# Mutating a minibinder against the YcgL domain protein IL1825

A leucine on a loop was the most distinctive residue of the site, a hydrophobic knob around which the binder's side chains gathered. It belonged to the target, the YcgL domain-containing protein IL1825 from Idiomarina loihiensis. All structures and effects on binding described here were computed, not measured, and may be mistaken.

Target sequence: MLCDVYRSSKKADTYLYLPHGNEFTDVPDVLLGQFGRAEKVLTINLANREQLARLTVEKLQQHLHNDGFYLQLPPKREELQVNVNK

Starting minibinder, 93 residues: HLYISHEELYRMTVRMLRRYSSGKLPRLTLQELRNFINLLRRLLAQREAEYAAGGAAAEAAAGEDQYTIGEIRFLVRFFEELYEPREREIRAQ

A model of the two together, with the target as the first chain:
Amino acid sequence: MLCDVYRSSKKADTYLYLPHGNEFTDVPDVLLGQFGRAEKVLTINLANREQLARLTVEKLQQHLHNDGFYLQLPPKREELQVNVNK
Amino acid sequence: HLYISHEELYRMTVRMLRRYSSGKLPRLTLQELRNFINLLRRLLAQREAEYAAGGAAAEAAAGEDQYTIGEIRFLVRFFEELYEPREREIRAQ
Repeated sequence: MLCDVYRSSKKADTYLYLPHGNEFTDVPDVLLGQFGRAEKVLTINLANREQLARLTVEKLQQHLHNDGFYLQLPPKREELQVNVNK
Repeated sequence: HLYISHEELYRMTVRMLRRYSSGKLPRLTLQELRNFINLLRRLLAQREAEYAAGGAAAEAAAGEDQYTIGEIRFLVRFFEELYEPREREIRAQ
């Protein structure tokens, strides 16, 4: 499964994960309003990973299936770096 | 003494956001929004007190099962910013 990662224009270090190819229609409007412009910064292949910074790939997939998105709040500095470097 | 797991608080957050403007679920009332903001504030105050007593080691020991102080502060501010707009919307009805 491919996953797109978007960075918030309004909230520092805040990210949205969506299944690749999905639109933002499943994201609550109030959340998008607070998020601002969504800048795509990364596409990741979840099949190549077991762990992301704060959560497992399995947990992320559950959120994406259940909600259509995952909201990541500003992470601990080390967890964000680990995610990017893998 | 409050304990709310990362998964539980995330699910509450998503539900509150969906209810804030959703047509499918009962709309979020001002009382429910205030109650959630107050819950977040209580959780934050507890975590800040634990940090004052145990420092960075106490925050690290909370581990991956709970949101950090910074994440809880983010949520408090996030929902506080939603209160006045919701209040205006209700008053305009």

On the binder's first helix, Tyr10 lay against target His63, Tyr70 and Leu71, while Leu17 met target Pro28, Val30 and Leu31. The binder's fourth helix and the loop before it surrounded the target's loop leucine, Leu73. Each mutant was built from and compared with the baseline, the best design so far. All mutations were in the binder.

## Gly63Glu

Gly63Glu, in the third helix, had a positive predicted effect and became the baseline. The glycine had grazed target Lys76, whereas the glutamate found no lasting partner. Elsewhere, binder Ser21 gained a hydrogen bond to the backbone of target Asp29. No direct contact explained the gain, but glutamate favors helices more than glycine does and may have steadied the fold.

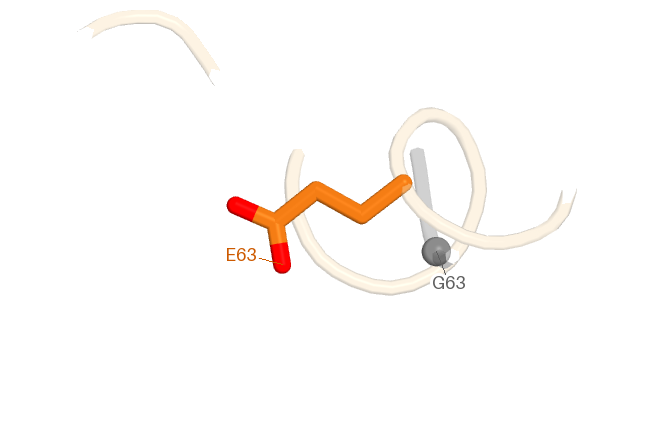
Gly63Glu is shown with the old residue gray and the new one orange; target residues, blue in close-ups, are too distant to appear here. Throughout, dashed lines are the polar contacts of just the one model drawn; the text follows the consensus of the predictions, so the two can differ.

## Thr13Ile, Tyr51Leu and Pro85Met

Together, Thr13Ile, Tyr51Leu and Pro85Met were predicted to be neutral and were not kept. Position 13, in the first helix, stayed clear of the target. In the second helix, Leu51 rested on target Val82, where the tyrosine had skimmed target Arg77, and in the fourth, Met85 just reached target Val30 and Gln34. Lost packing of binder Tyr10 on target Leu71 and binder Phe78 on target Leu31 may have offset these additions.

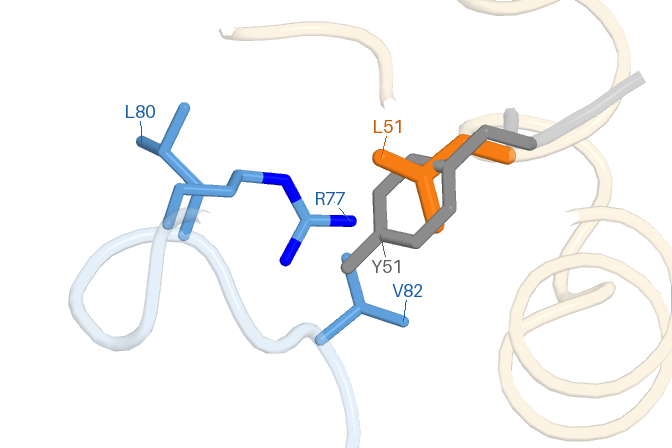
Tyr51Leu is shown with target Arg77, Leu80 and Val82.

## Gly70Gln

The predicted effect of Gly70Gln was neutral, so the baseline stood. This fourth-helix position traded a glancing contact with target Arg77 for an equally faint one with target Lys76. The longer side chain apparently added little to the interface.

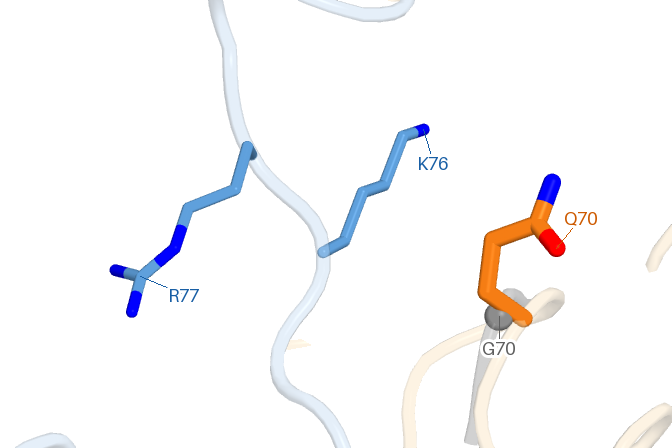
Gly70Gln is shown beside target Lys76 and Arg77.

## His6Tyr and Lys24Glu

Pairing His6Tyr with Lys24Glu made no appreciable predicted difference, and the mutant was set aside. In the first helix, His6 had only brushed target Tyr70. The longer tyrosine hydrogen-bonded to it and leaned on target Arg54, while binder loop position 24 remained out of contact. New contacts evidently did not guarantee a better design.

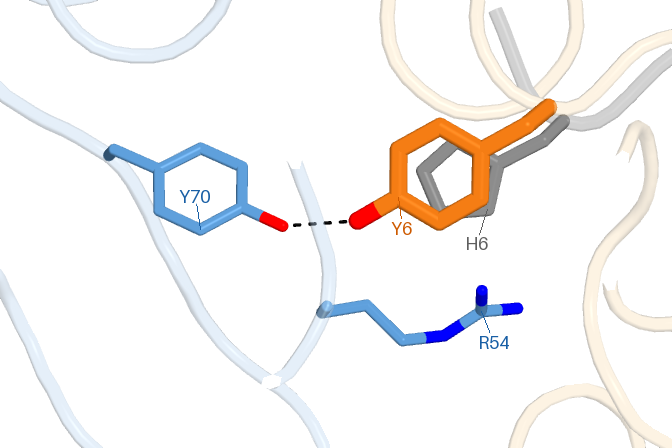
His6Tyr is shown with target Arg54 and Tyr70.

## Tyr10Trp and Glu71Met

Tyr10Trp with Glu71Met had a strongly negative predicted effect and was discarded. Binder Tyr10 had hydrogen-bonded to the backbone of target Leu71. The bulkier tryptophan bonded instead to target His63 and Asp67, and the binder shifted on the target. In the fourth helix, Met71 still touched target Leu73 but, being uncharged, could not keep the glutamate's salt bridge to target Arg54. Either mutation could have been responsible.

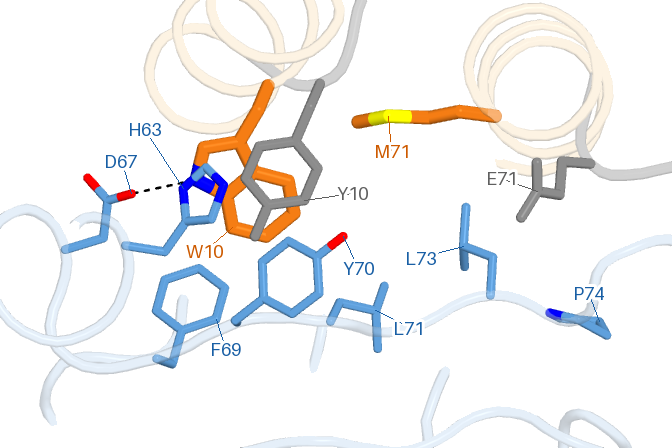
Tyr10Trp and Glu71Met are shown among target residues including His63, Asp67, Tyr70, Leu71 and Leu73.

## His6Tyr and Tyr67Phe

For His6Tyr with Tyr67Phe, the predicted effect was slightly positive, and both entered the baseline. Binder Tyr6 again engaged target Arg54 and Tyr70. In the binder's loop, Phe67 covered target Leu73 as the tyrosine had, and neighboring Thr68 gained packing against target Pro75 and a hydrogen bond to its backbone. A plain aromatic ring suits a leucine partner, and His6Tyr had brought no gain in its earlier pairing, so Phe67 may have contributed, although it was not tested alone.

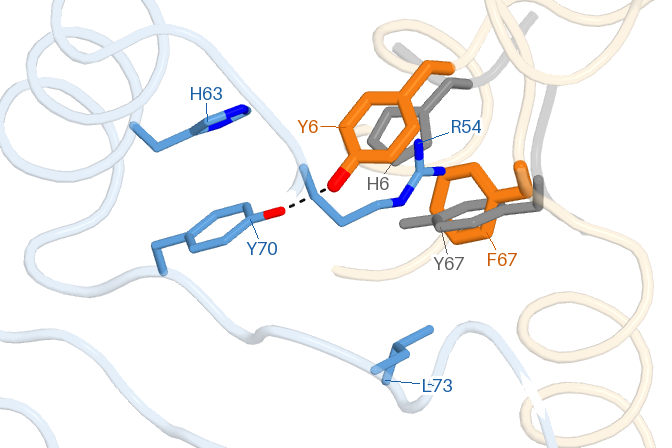
His6Tyr and Tyr67Phe are shown with target Arg54, His63, Tyr70 and Leu73.

## Lys24Glu, Tyr51Leu and Gly70Gln

Combining Lys24Glu, Tyr51Leu and Gly70Gln gave a slightly positive predicted effect, and all three were carried forward. Binder positions 24 and 51 had no stable target contact before or after. Binder Gly70 had scarcely reached target Pro74, but the glutamine lay along target Lys76 and Arg77, whose long side chains offer packing surface. That may have helped, though only in this setting, since Gly70Gln alone had been neutral.

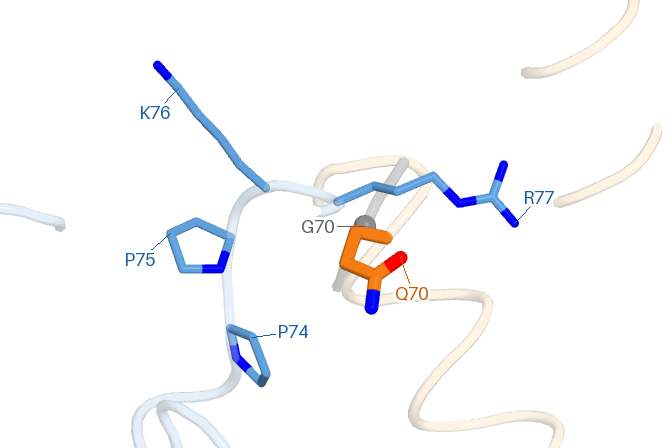
Gly70Gln is shown with target Pro74, Pro75, Lys76 and Arg77.

## Thr13Ile

On its own, Thr13Ile was neutral in the prediction and was not adopted. Neither side chain held a contact with the target, so the added hydrophobic surface presumably had nothing there to cover.

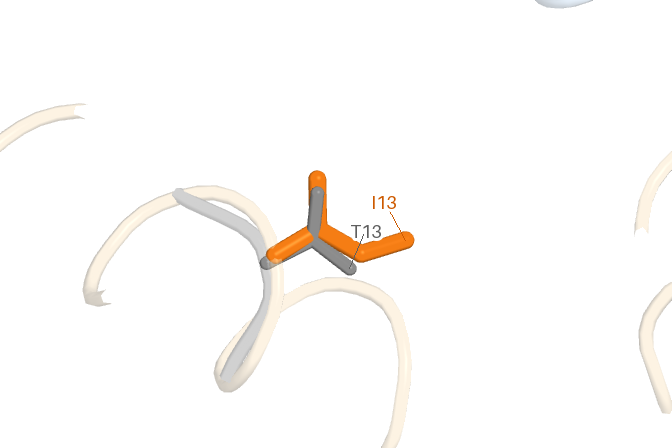
Thr13Ile is shown with no target residue near enough to draw.

## Ser21Ala

Ser21Ala had a negligible predicted effect, leaving the baseline unchanged. From the first helix, the serine had hydrogen-bonded to target Asp29 and the backbone of target Val30, whereas alanine only grazed target Pro28 and Asp29. Those bonds seemed dispensable, perhaps because water could replace them or because a new salt bridge from binder Glu63 to target Lys76 compensated.

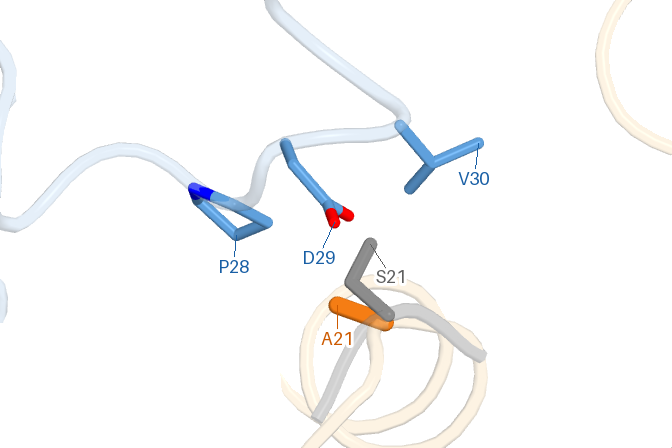
Ser21Ala is shown beside target Pro28, Asp29 and Val30.

## Tyr20Leu

With Tyr20Leu the predicted effect was slightly negative, so the tyrosine stayed. Both side chains reached target Val30 from the first helix, but farther along that helix, binder Tyr6, Glu7 and Tyr10 lost contacts. The larger ring may have seated the helix better.

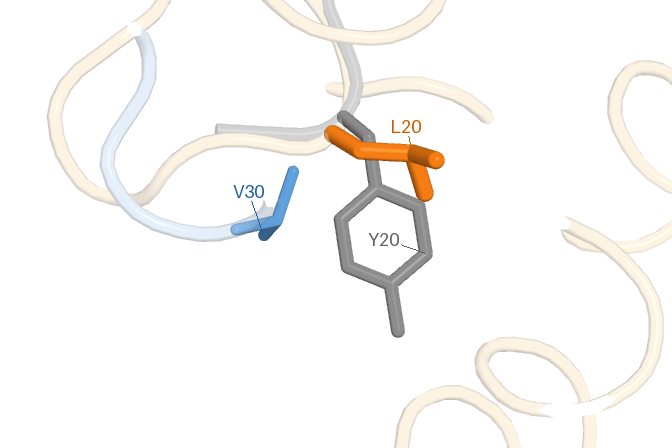
Tyr20Leu is shown with target Val30.

## Pro85Met and Arg86Leu

The mutant carrying Pro85Met and Arg86Leu was predicted to be neutral and was dropped. Neither fourth-helix position engaged the target before or after. Removing a proline can regularize a helix, but no net benefit appeared here.

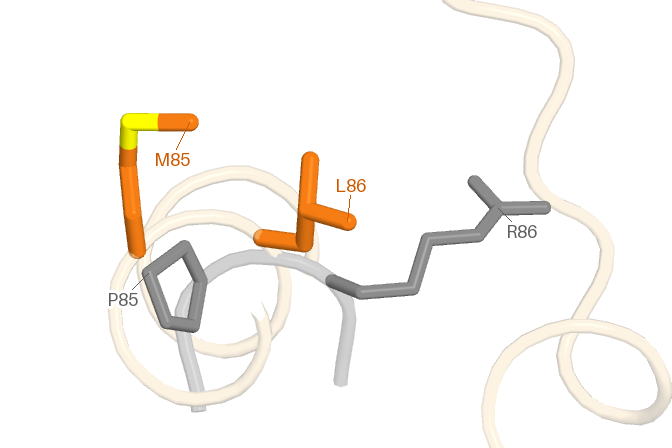
Pro85Met and Arg86Leu are shown with no target residue in range.

## Thr13Ile and Ala57Glu

Thr13Ile with Ala57Glu left the prediction essentially unchanged, and the baseline was retained. Position 57, in the third helix, lacked a target partner with either side chain, as did position 13, which was consistent with the neutral result.

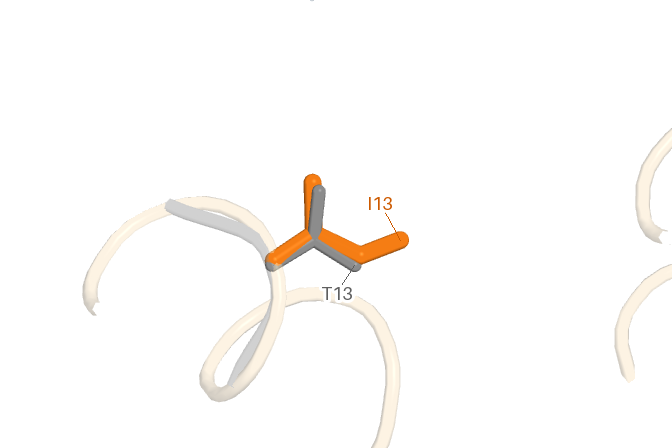
Thr13Ile is shown without target residues, none being close enough.

## Phe78Asn

The predicted effect of Phe78Asn was neutral, and it was not retained. On the fourth helix, the ring had rested against target Leu31 and Gln34. The asparagine instead hydrogen-bonded to target Lys11 and, through its own backbone, to target Gln34. Polar bonds apparently substituted for packing on this chemically mixed patch.

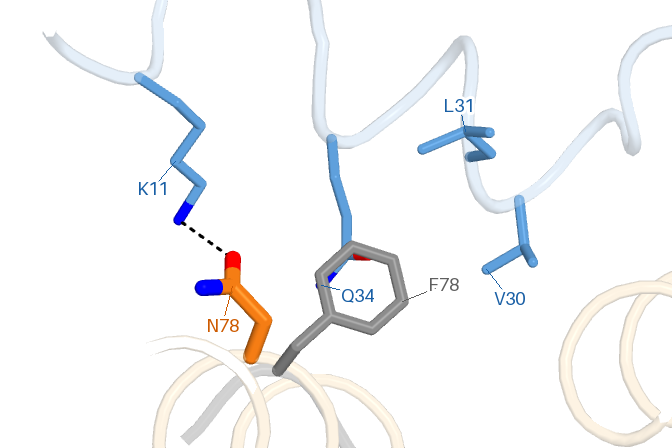
Phe78Asn is shown with target Lys11, Val30, Leu31 and Gln34.

## Tyr10Leu, Ser21Arg and Arg73Gln

Tyr10Leu, Ser21Arg and Arg73Gln together produced a large negative predicted effect and were rejected. Binder Leu10 still touched target His63 and Tyr70 but lost both the packing and the backbone hydrogen bond with target Leu71. Binder Arg21 gave up the serine's hydrogen bonds, reaching the backbone of target Thr25 and lying over target Pro28 and Asp29. In the fourth helix, Gln73 removed a positive charge near target Arg77, which should have been harmless electrostatically.

Position 10 was the leading suspect, because the Trp10 mutant had lost the same hydrogen bond and also fared badly. Neither mutant isolated it, however.

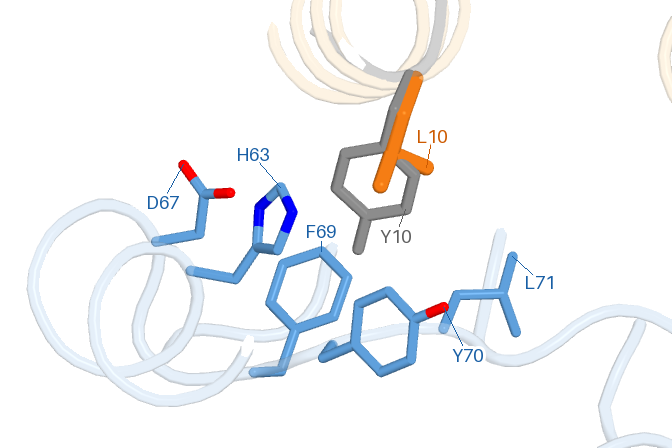
Tyr10Leu is shown with target His63, Asp67, Phe69, Tyr70 and Leu71.

## Leu51Glu, Gln70Glu and Arg73Glu

For Leu51Glu, Gln70Glu and Arg73Glu, the predicted effect was negative, and the baseline held. Binder Glu70 formed a salt bridge with target Lys76 but lost the glutamine's packing against target Arg77. The other new glutamates found no partner, though the like-charge pairing at binder position 73 disappeared. Binder Tyr6 and Gln66 also lost contacts with target Arg54. Matching the positive target loop with acids was not enough, and the cost could not be assigned to one mutation.

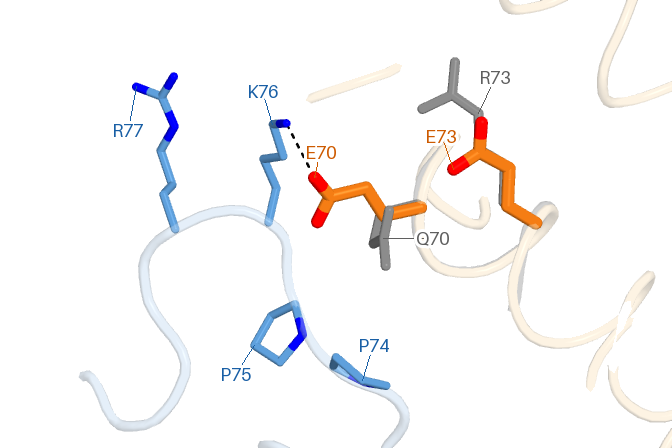
Gln70Glu and Arg73Glu are shown with target Pro74, Pro75, Lys76 and Arg77.

## Arg86Leu

Alone, Arg86Leu had a negative predicted effect and was not kept. Neither residue contacted the target, although binder Tyr10 lost packing on target Leu71 and binder Thr68 on target Pro75. Neutral mutants had shown those losses too, so the contacts did not explain the decline, or why the mutation had been tolerated alongside Pro85Met.

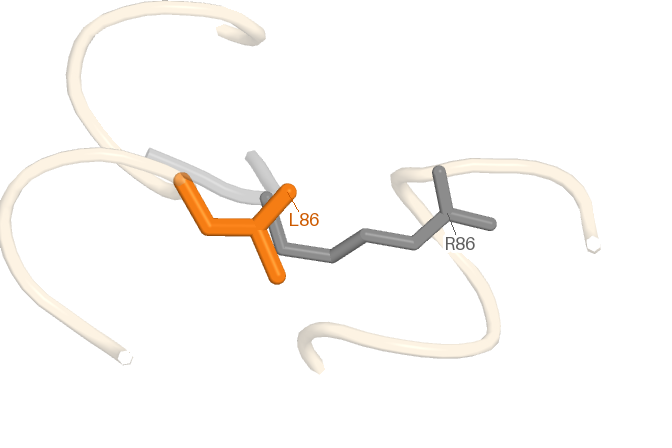
Arg86Leu is shown with no target residue close enough to include.

## Val76Ile and Glu89Ile

Val76Ile with Glu89Ile was negative in its predicted effect, and the baseline remained. Both fourth-helix positions stayed off the target, yet binder Leu17 lost its packing against target Val30. An indirect change in how the helices sat was possible, but no direct contact accounted for the result.

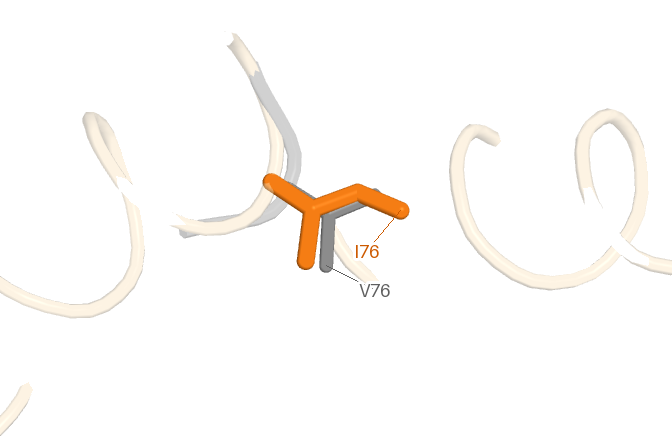
Val76Ile is shown with no target residue nearby.

## The resulting design

The best design was the baseline established by Lys24Glu, Tyr51Leu and Gly70Gln, which also carried Gly63Glu, His6Tyr and Tyr67Phe. Relative to the start, the combined predicted effect was strongly positive, and the interface was modelled with confidence.

Final sequence: HLYISYEELYRMTVRMLRRYSSGELPRLTLQELRNFINLLRRLLAQREAELAAGGAAAEAAAEEDQFTIQEIRFLVRFFEELYEPREREIRAQ

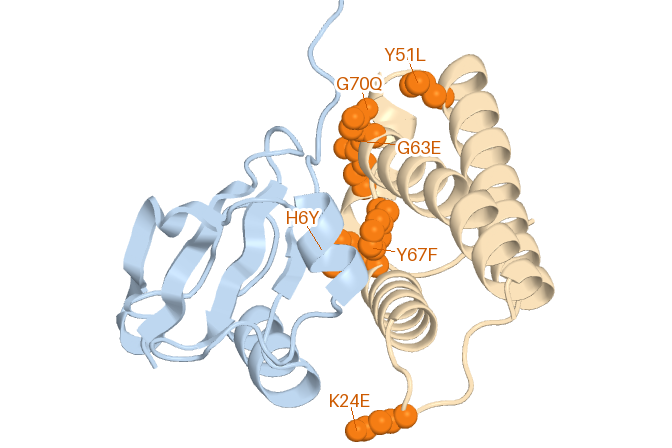
The whole final complex is shown with the target pale blue, the binder pale orange and the side chains that differ from the start as orange spheres.

## What this target wants from a binder

On the binder's first helix, the predictions favored tyrosine at position 10, with a ring to cover target His63, Tyr70 and Leu71 and a hydroxyl able to reach the Leu71 backbone. Hydrophobic binder residues continued that face, with Val14 against target Phe69 and Leu17 against target Pro28, Val30 and Leu31, although neither was varied. At binder position 20, tyrosine was slightly preferred to leucine.

Around target Leu73, the favored model placed hydrophobic binder Phe67, Phe74 and Leu75, along with Glu71, which also formed a salt bridge to target Arg54. Binder Tyr6 and uncharged Gln70 accompanied small gains only in combinations, while glutamate in place of helical Gly63 helped without a lasting contact of its own. Binder position 21 tolerated alanine, and position 78 accepted asparagine.

The predictions disfavored the mutants that replaced binder Tyr10, one of which also removed the Glu71 salt bridge, and the joint introduction of glutamates at 51, 70 and 73. They also argued against assuming that hydrophobic mutations away from the interface are harmless, since Arg86Leu alone and Val76Ile with Glu89Ile both carried a predicted cost.